Biochemist: The site on this Emticicia antibiotic biosynthesis monooxygenase mixes aromatic rings and prolines with charged side chains. How does a 70-residue minibinder cover the greasy parts without stranding the charges?

The target sequence: MKIFLLLTGLLCFQQLAFSQNKVLEIVTIEIKEGTNKDFEDAITKAKAVISKAKGFISYEAKHCIEQENKYVFLIYWESVEAHMKGFRESDLYKEYRSFLAPFFKTPPVVQHFN

The starting binder: VAALGLSDEMFDFMFDIFYDFQEEKAKERGKSSLSDEDYDELFELIKKNLGLDDDKAEKVIKFLRGIAEL

Folding the sequences together gives this model.
Amino acid sequence: MKIFLLLTGLLCFQQLAFSQNKVLEIVTIEIKEGTNKDFEDAITKAKAVISKAKGFISYEAKHCIEQENKYVFLIYWESVEAHMKGFRESDLYKEYRSFLAPFFKTPPVVQHFN
Amino acid sequence: VAALGLSDEMFDFMFDIFYDFQEEKAKERGKSSLSDEDYDELFELIKKNLGLDDDKAEKVIKFLRGIAEL
Repeated sequence: MKIFLLLTGLLCFQQLAFSQNKVLEIVTIEIKEGTNKDFEDAITKAKAVISKAKGFISYEAKHCIEQENKYVFLIYWESVEAHMKGFRESDLYKEYRSFLAPFFKTPPVVQHFN
Repeated sequence: VAALGLSDEMFDFMFDIFYDFQEEKAKERGKSSLSDEDYDELFELIKKNLGLDDDKAEKVIKFLRGIAEL
């Protein structure tokens, strides 16, 4: 019992430590009406591009249940600098934004969390 | 579907203007990021090339500033 609880506690600590060592980028997006299917196809292409970036960890896109034209991206990076200085100044970024930007109804909101 | 009150053609042309402008600044300075003075210059290009008044051109610039944060 005691040894099992210690091992479980260690695994939980490792998960928290890993989560705290990386940066979460959240992108809030509103798209043009009637473009959801095409936008979701564009997300697939954009994900393939950003996945090649130095310091990229993972990418999820979620569709808002309550607001048909609202999406969020949850993107993990090794650091803020990997996104803001590395990726944004790369040719990968130019391709990434070209897939997504045509769909935006309003400016995206980009925030970083640790 | 059009955004910013622009036709789809004008919306696409807006991005062509913006991306070409960023590329030109990157060649000059080695960085694609734009200063406030750069956006003032871009405002005049947007007005001229899209035939927009000040109010609409200002909304376009605010939109493009947000795109630059992506």

Structural biologist: Every structure and outcome here reflects a model's prediction, not a laboratory measurement. Initially, the binder's first helix lies along target K94, R97, A101 and P102, a loop touches target E89, and the third helix and tail meet target F104 and its neighbours. Residues numbered above 70 are the target's; lower ones are the binder's unless I say otherwise. Each trial modifies the best design so far, the incumbent.

Biochemist: Does E69M damage binding?

Structural biologist: No, predicted binding improves, so it is kept. Near the end of the third helix, E69 had a salt bridge and backbone hydrogen bond to target R88. Methionine gives up both but still packs on V110, while the backbones of A68 and S33 gain hydrogen bonds to R88 and E89. That salt bridge appears dispensable.

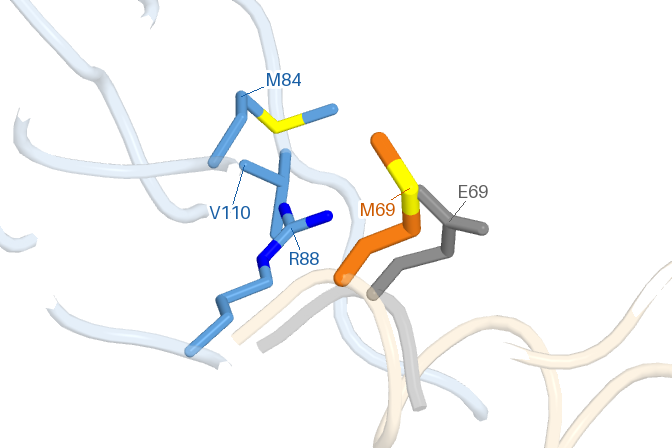
E69M near target M84, R88 and V110, with the old side chain gray, the new orange and target residues blue. Dashes in these pictures mark polar contacts in a single prediction; the text follows the consensus of the predictions, so the two can differ.

Biochemist: How do K31H and I67V affect recognition?

Structural biologist: Predicted recognition improves, and both carry forward. Loop position 31 only grazes target E89 either way. The smaller V67 keeps its backbone bond to Y93 and packing on F104, but leaves A101 and P108. These contacts don't explain the gain.

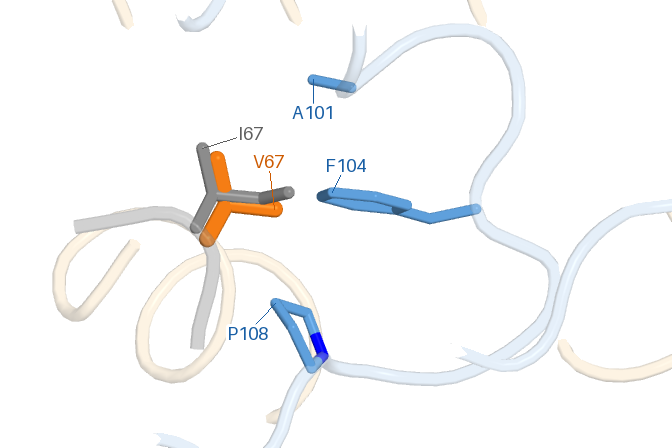
I67V with target A101, F104 and P108.

Biochemist: What are D8N, F15L, Q22E and A57T likely to do?

Structural biologist: Likely enhance binding; all four stay. In the first helix, L15 reaches target P102 as well as A101, and E22 turns a hydrogen bond with R97 into a salt bridge. N8 brushes target K32, and T57 makes no lasting contact. Better fit and charge pairing are plausible, but the credit is shared.

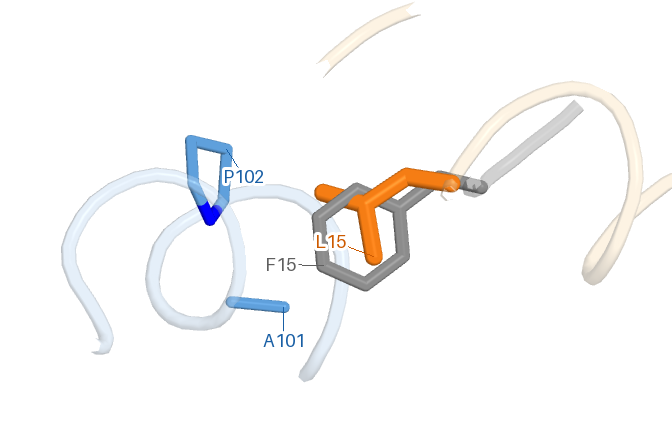
F15L with target A101 and P102.

Biochemist: Do F11Q, E23D, H31K and M69A harm binding?

Structural biologist: Yes, predicted binding suffers. Q11 trades packing on target K32 and P102 for hydrogen bonds to that lysine and the F104 backbone. D23 pairs with K94, K31 still skims E89, and A69 bonds to R88 but loses methionine's contact with M84. The new polar bonds may not repay the lost packing.

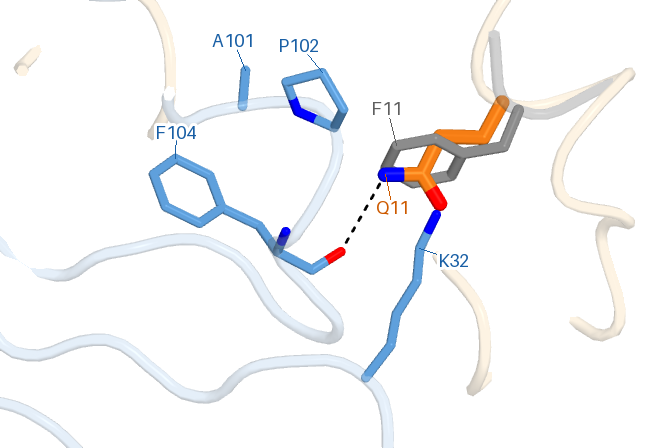
F11Q with target K32, A101, P102 and F104.

Biochemist: How does recognition respond to F11Q, E23H, K62R and F63L?

Structural biologist: It falls sharply in the prediction, leaving no reliable binding mode. Positions 23 and 62 had little contact, whereas F11 covered target K32 and P102, and F63 covered F104, T106 and P107. Removing both rings is the likeliest cause.

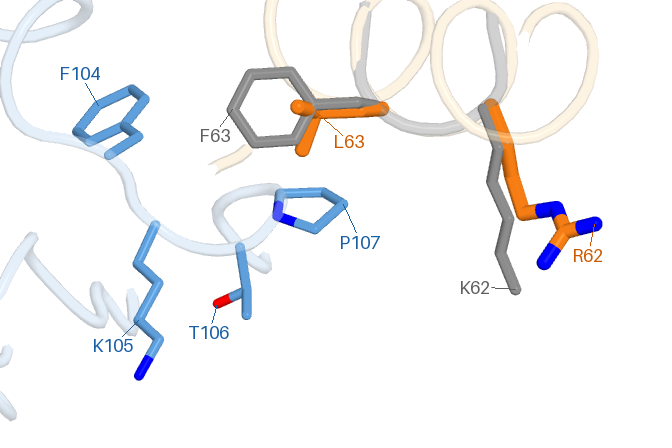
F63L and K62R overlaid on the incumbent's pose, with target F104, K105, T106 and P107.

Biochemist: What should I expect from N8W, V67G and A68V?

Structural biologist: Much weaker predicted binding, with no trustworthy placement. N8 was peripheral, but V67 and A68 made backbone bonds to target Y93, and A68 also to R88. Flexible glycine beside branched valine could distort that helix end.

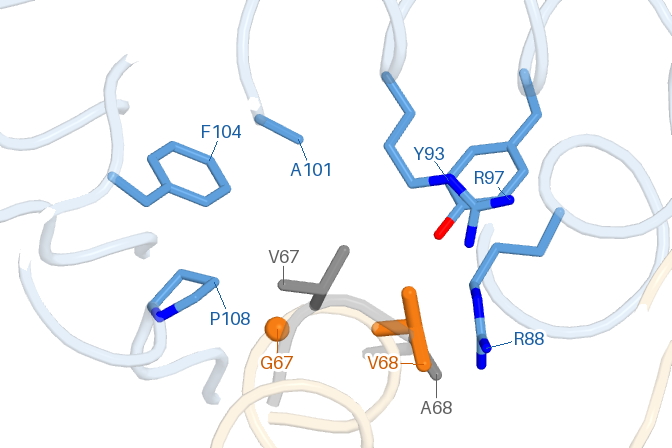
V67G and A68V overlaid on the incumbent's pose, with target R88, Y93, R97, A101, F104 and P108.

Biochemist: Does K62E hurt?

Structural biologist: No, predicted binding holds steady, and the incumbent stays. Either side chain merely brushes target P107, so charge seems to matter little here.

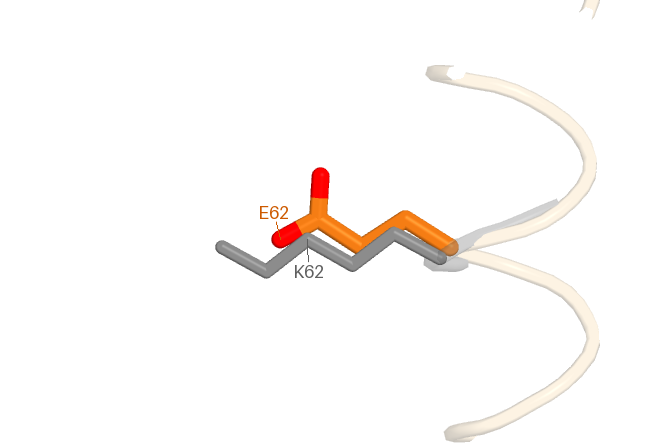
K62E, with no target residue near enough to draw.

Biochemist: What effect do E23L and F63Y have on recognition?

Structural biologist: Modelled recognition suffers badly, and the binder has no dependable position. E23 had no stable contact in the incumbent. Tyrosine adds a hydroxyl to the ring lying on target F104, T106 and P107, perhaps where it lacks room or a partner.

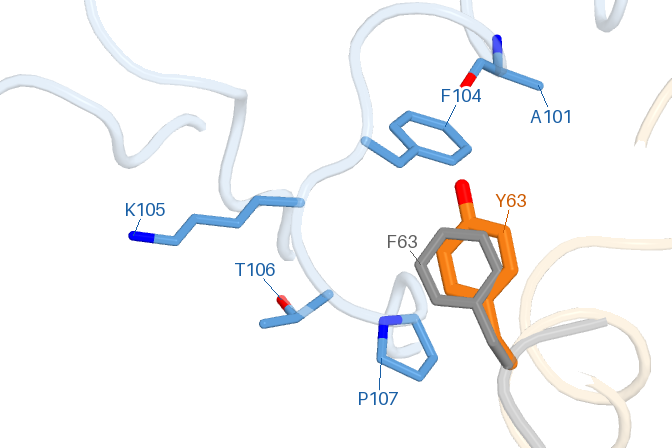
F63Y overlaid on the incumbent's pose, with target A101, F104, K105, T106 and P107.

Biochemist: What are F11I, L15I, E22L and S33D likely to do?

Structural biologist: Likely diminish binding greatly. I11 shifts from target K32 and P102 to K105, and I15 from A101 and P102 to F104. L22 cannot pair with R97. D33 finds K85, but puts negative charge beside E89, which serine hydrogen-bonded. Several things could be responsible.

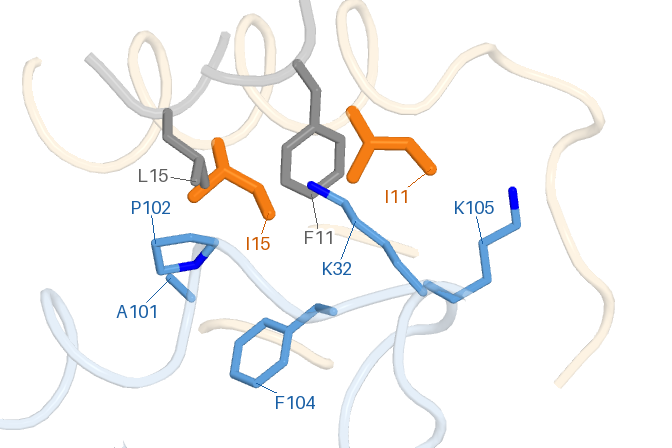
F11I and L15I with target K32, A101, P102, F104 and K105.

Biochemist: Is L15D damaging?

Structural biologist: Yes, predicted binding suffers severely. Aspartate abandons target A101 and P102 for a salt bridge with R97. The binder shifts, with F11 leaving target K32 and Y19 leaving R97. That nonpolar patch apparently needs a nonpolar partner.

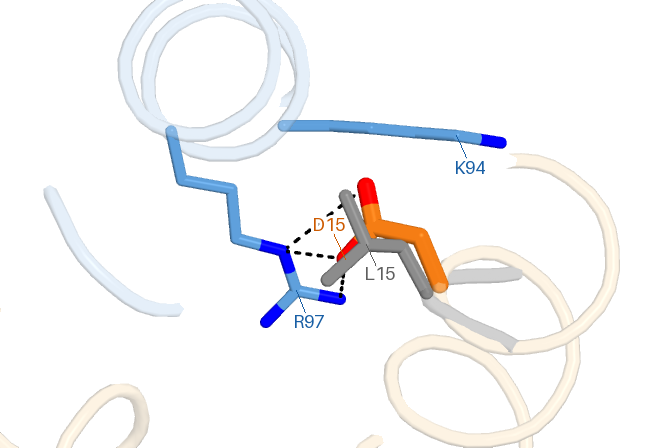
L15D with target K94 and R97, the old binder overlaid on the new pose.

Biochemist: How do V1S, E22D, A68G and L70T affect recognition?

Structural biologist: It is predicted to be far poorer, with no convincing pose. V1 touched target K32, E22 paired with R97, and A68 bonded to R88 and Y93. The terminal L70 nestled among Y96, R97, L100 and F104, which small, polar threonine probably fills poorly, though it isn't changed alone.

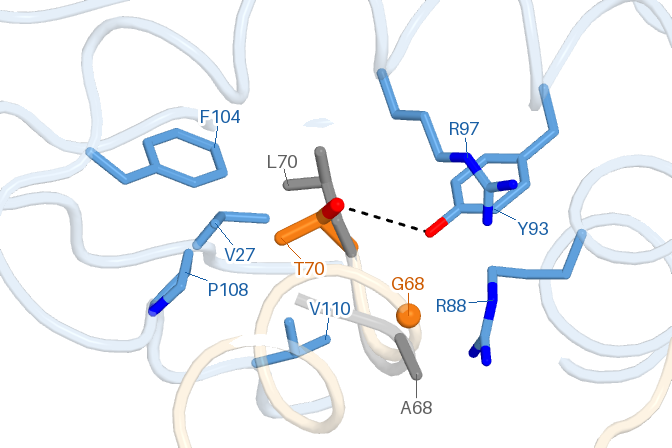
L70T and A68G with target V27, R88, Y93, R97, F104, P108 and V110.

Biochemist: What might A3I, S32V and G66Y do?

Structural biologist: Probably weaken binding a great deal; the modelled placement becomes uncertain. A3 rested on target K105, and G66 grazed P107 and P108, so larger residues may crowd them. Valine also lacks the hydroxyl that binder S32 offered to E89.

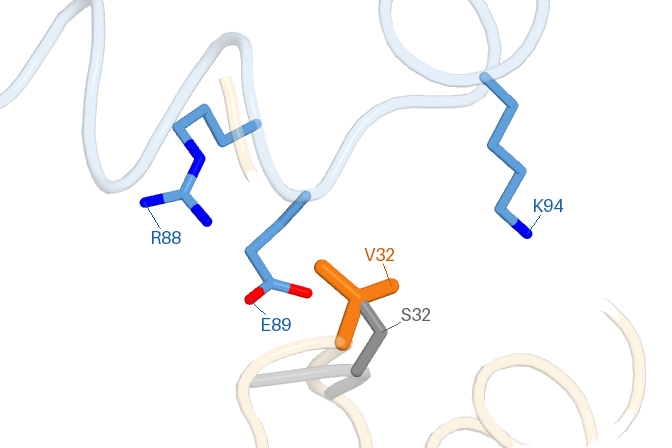
S32V overlaid on the incumbent's pose, with target R88, E89 and K94.

Biochemist: Do F11L and F63Y impair binding?

Structural biologist: Yes, heavily, with no credible predicted pose. Leucine shrinks the group covering target K32 and P102, and tyrosine makes the ring against F104 more polar. Both trials containing F63Y fare badly, but neither isolates it.

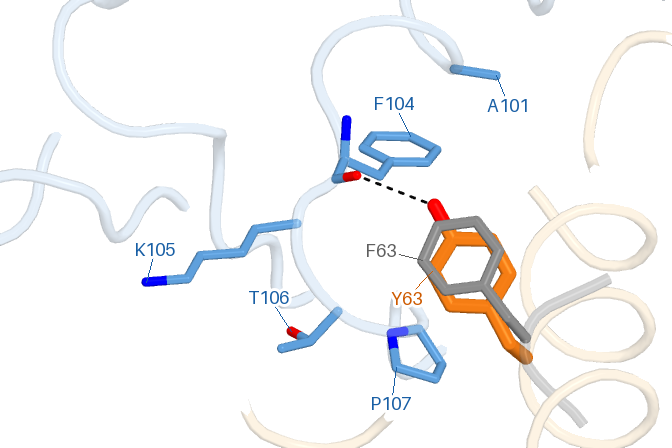
F63Y with target A101, F104, K105, T106 and P107.

Biochemist: What does M69R do to recognition?

Structural biologist: Predicted recognition looks essentially the same, so methionine stays. Arginine exchanges packing on target M84 and V110 for a hydrogen bond to the V110 backbone, while S33 loses its bond to E89. This position seems to accept either chemistry.

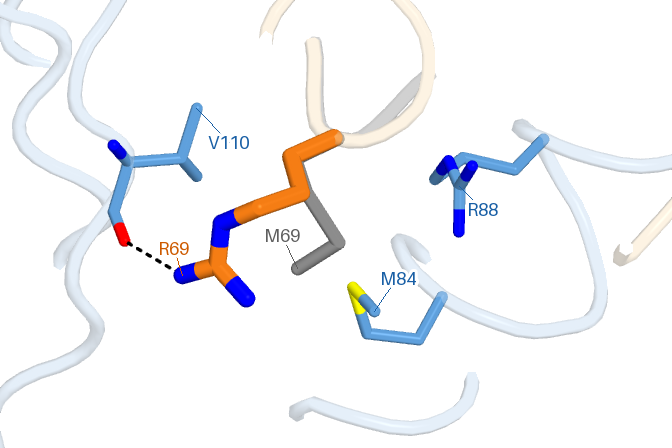
M69R with target M84, R88 and V110.

Biochemist: What are F18L, A26K and K62E likely to do?

Structural biologist: Likely enhance binding, and all three are kept. A26, in the first helix, had no lasting contact; lysine reaches target E89 with a salt bridge and a bond to its backbone, though S33 lets go. Positions 18 and 62 still only skim R97 and P107. K62E alone was neutral, so I suspect A26K, without excluding F18L.

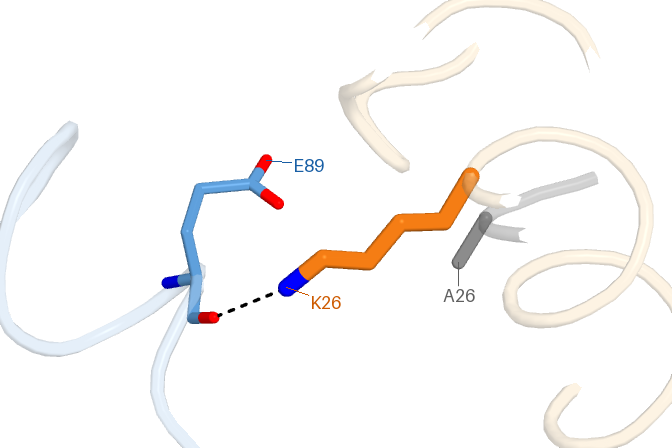
A26K with target E89.

Biochemist: Does E22Y damage binding?

Structural biologist: It does; predicted binding drops steeply. Tyrosine leans on target R97 in place of the salt bridge, and K26 switches from E89 to D91. Packing seems a poor substitute for pairing with this arginine.

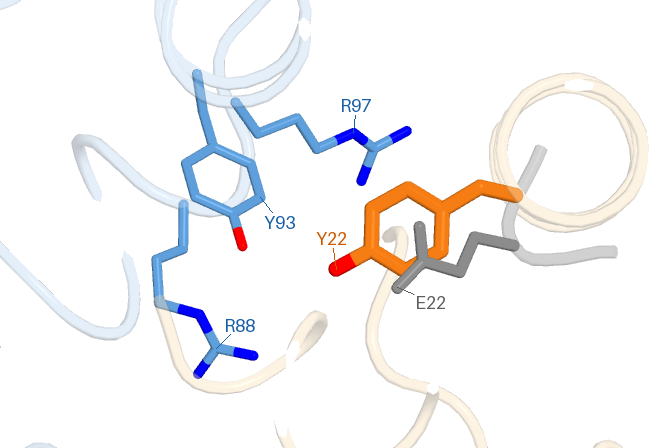
E22Y with target R88, Y93 and R97.

Biochemist: How does V60A affect recognition?

Structural biologist: Predicted recognition suffers. Neither side chain holds onto the target, and N8 even gains a bond to target K32, so the contacts offer no explanation. Valine may support the binder's own fold around the third helix.

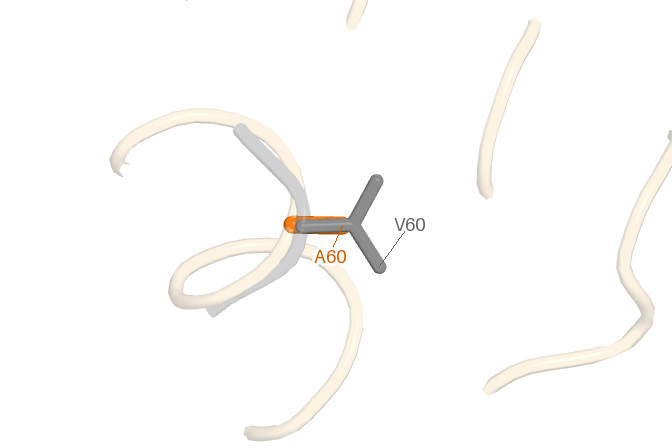
V60A, with no target residue near enough to draw.

Biochemist: Which design comes out best?

Structural biologist: The one combining D8N, F15L, F18L, Q22E, A26K, K31H, A57T, K62E, I67V and E69M. Its predicted binding is far better than the start's, and its interface is modelled with confidence.

Its sequence: VAALGLSNEMFDFMLDILYDFEEEKKKERGHSSLSDEDYDELFELIKKNLGLDDDKTEKVIEFLRGVAML

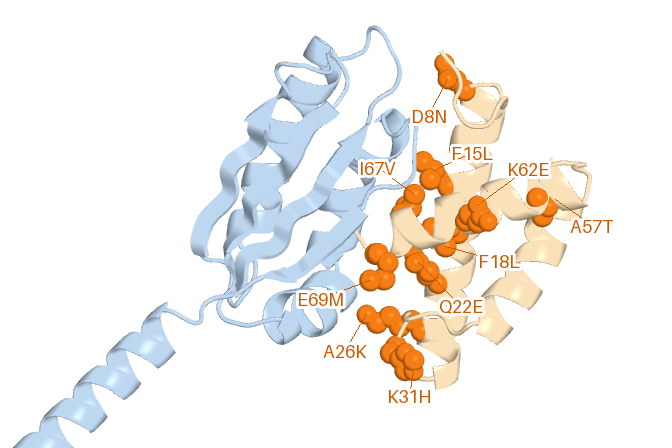
The final complex, target pale blue and binder pale orange, with side chains that differ from the start as orange spheres.

Biochemist: So what does this target want?

Structural biologist: The predictions favor nonpolar packing flanked by matched charges. Binder F11 and L15 cover the patch around target P102, F63 lies along F104 to P107, and L70 fits among Y96, L100 and F104. The phenylalanines and L70 look worth keeping, although they were only replaced alongside other mutations.

On the polar side, the predictions favor E22 against target R97, and K26 and S32 against E89, with Y19 packing on R97 and the A68 backbone bonding to R88 and Y93. Positions 62 and 69 have some latitude. Avoid aspartate at 15, tyrosine at 22 and shrinking V60, and be wary of bulk or extra flexibility at 66 to 68. A new salt bridge is no bargain here if it displaces good packing.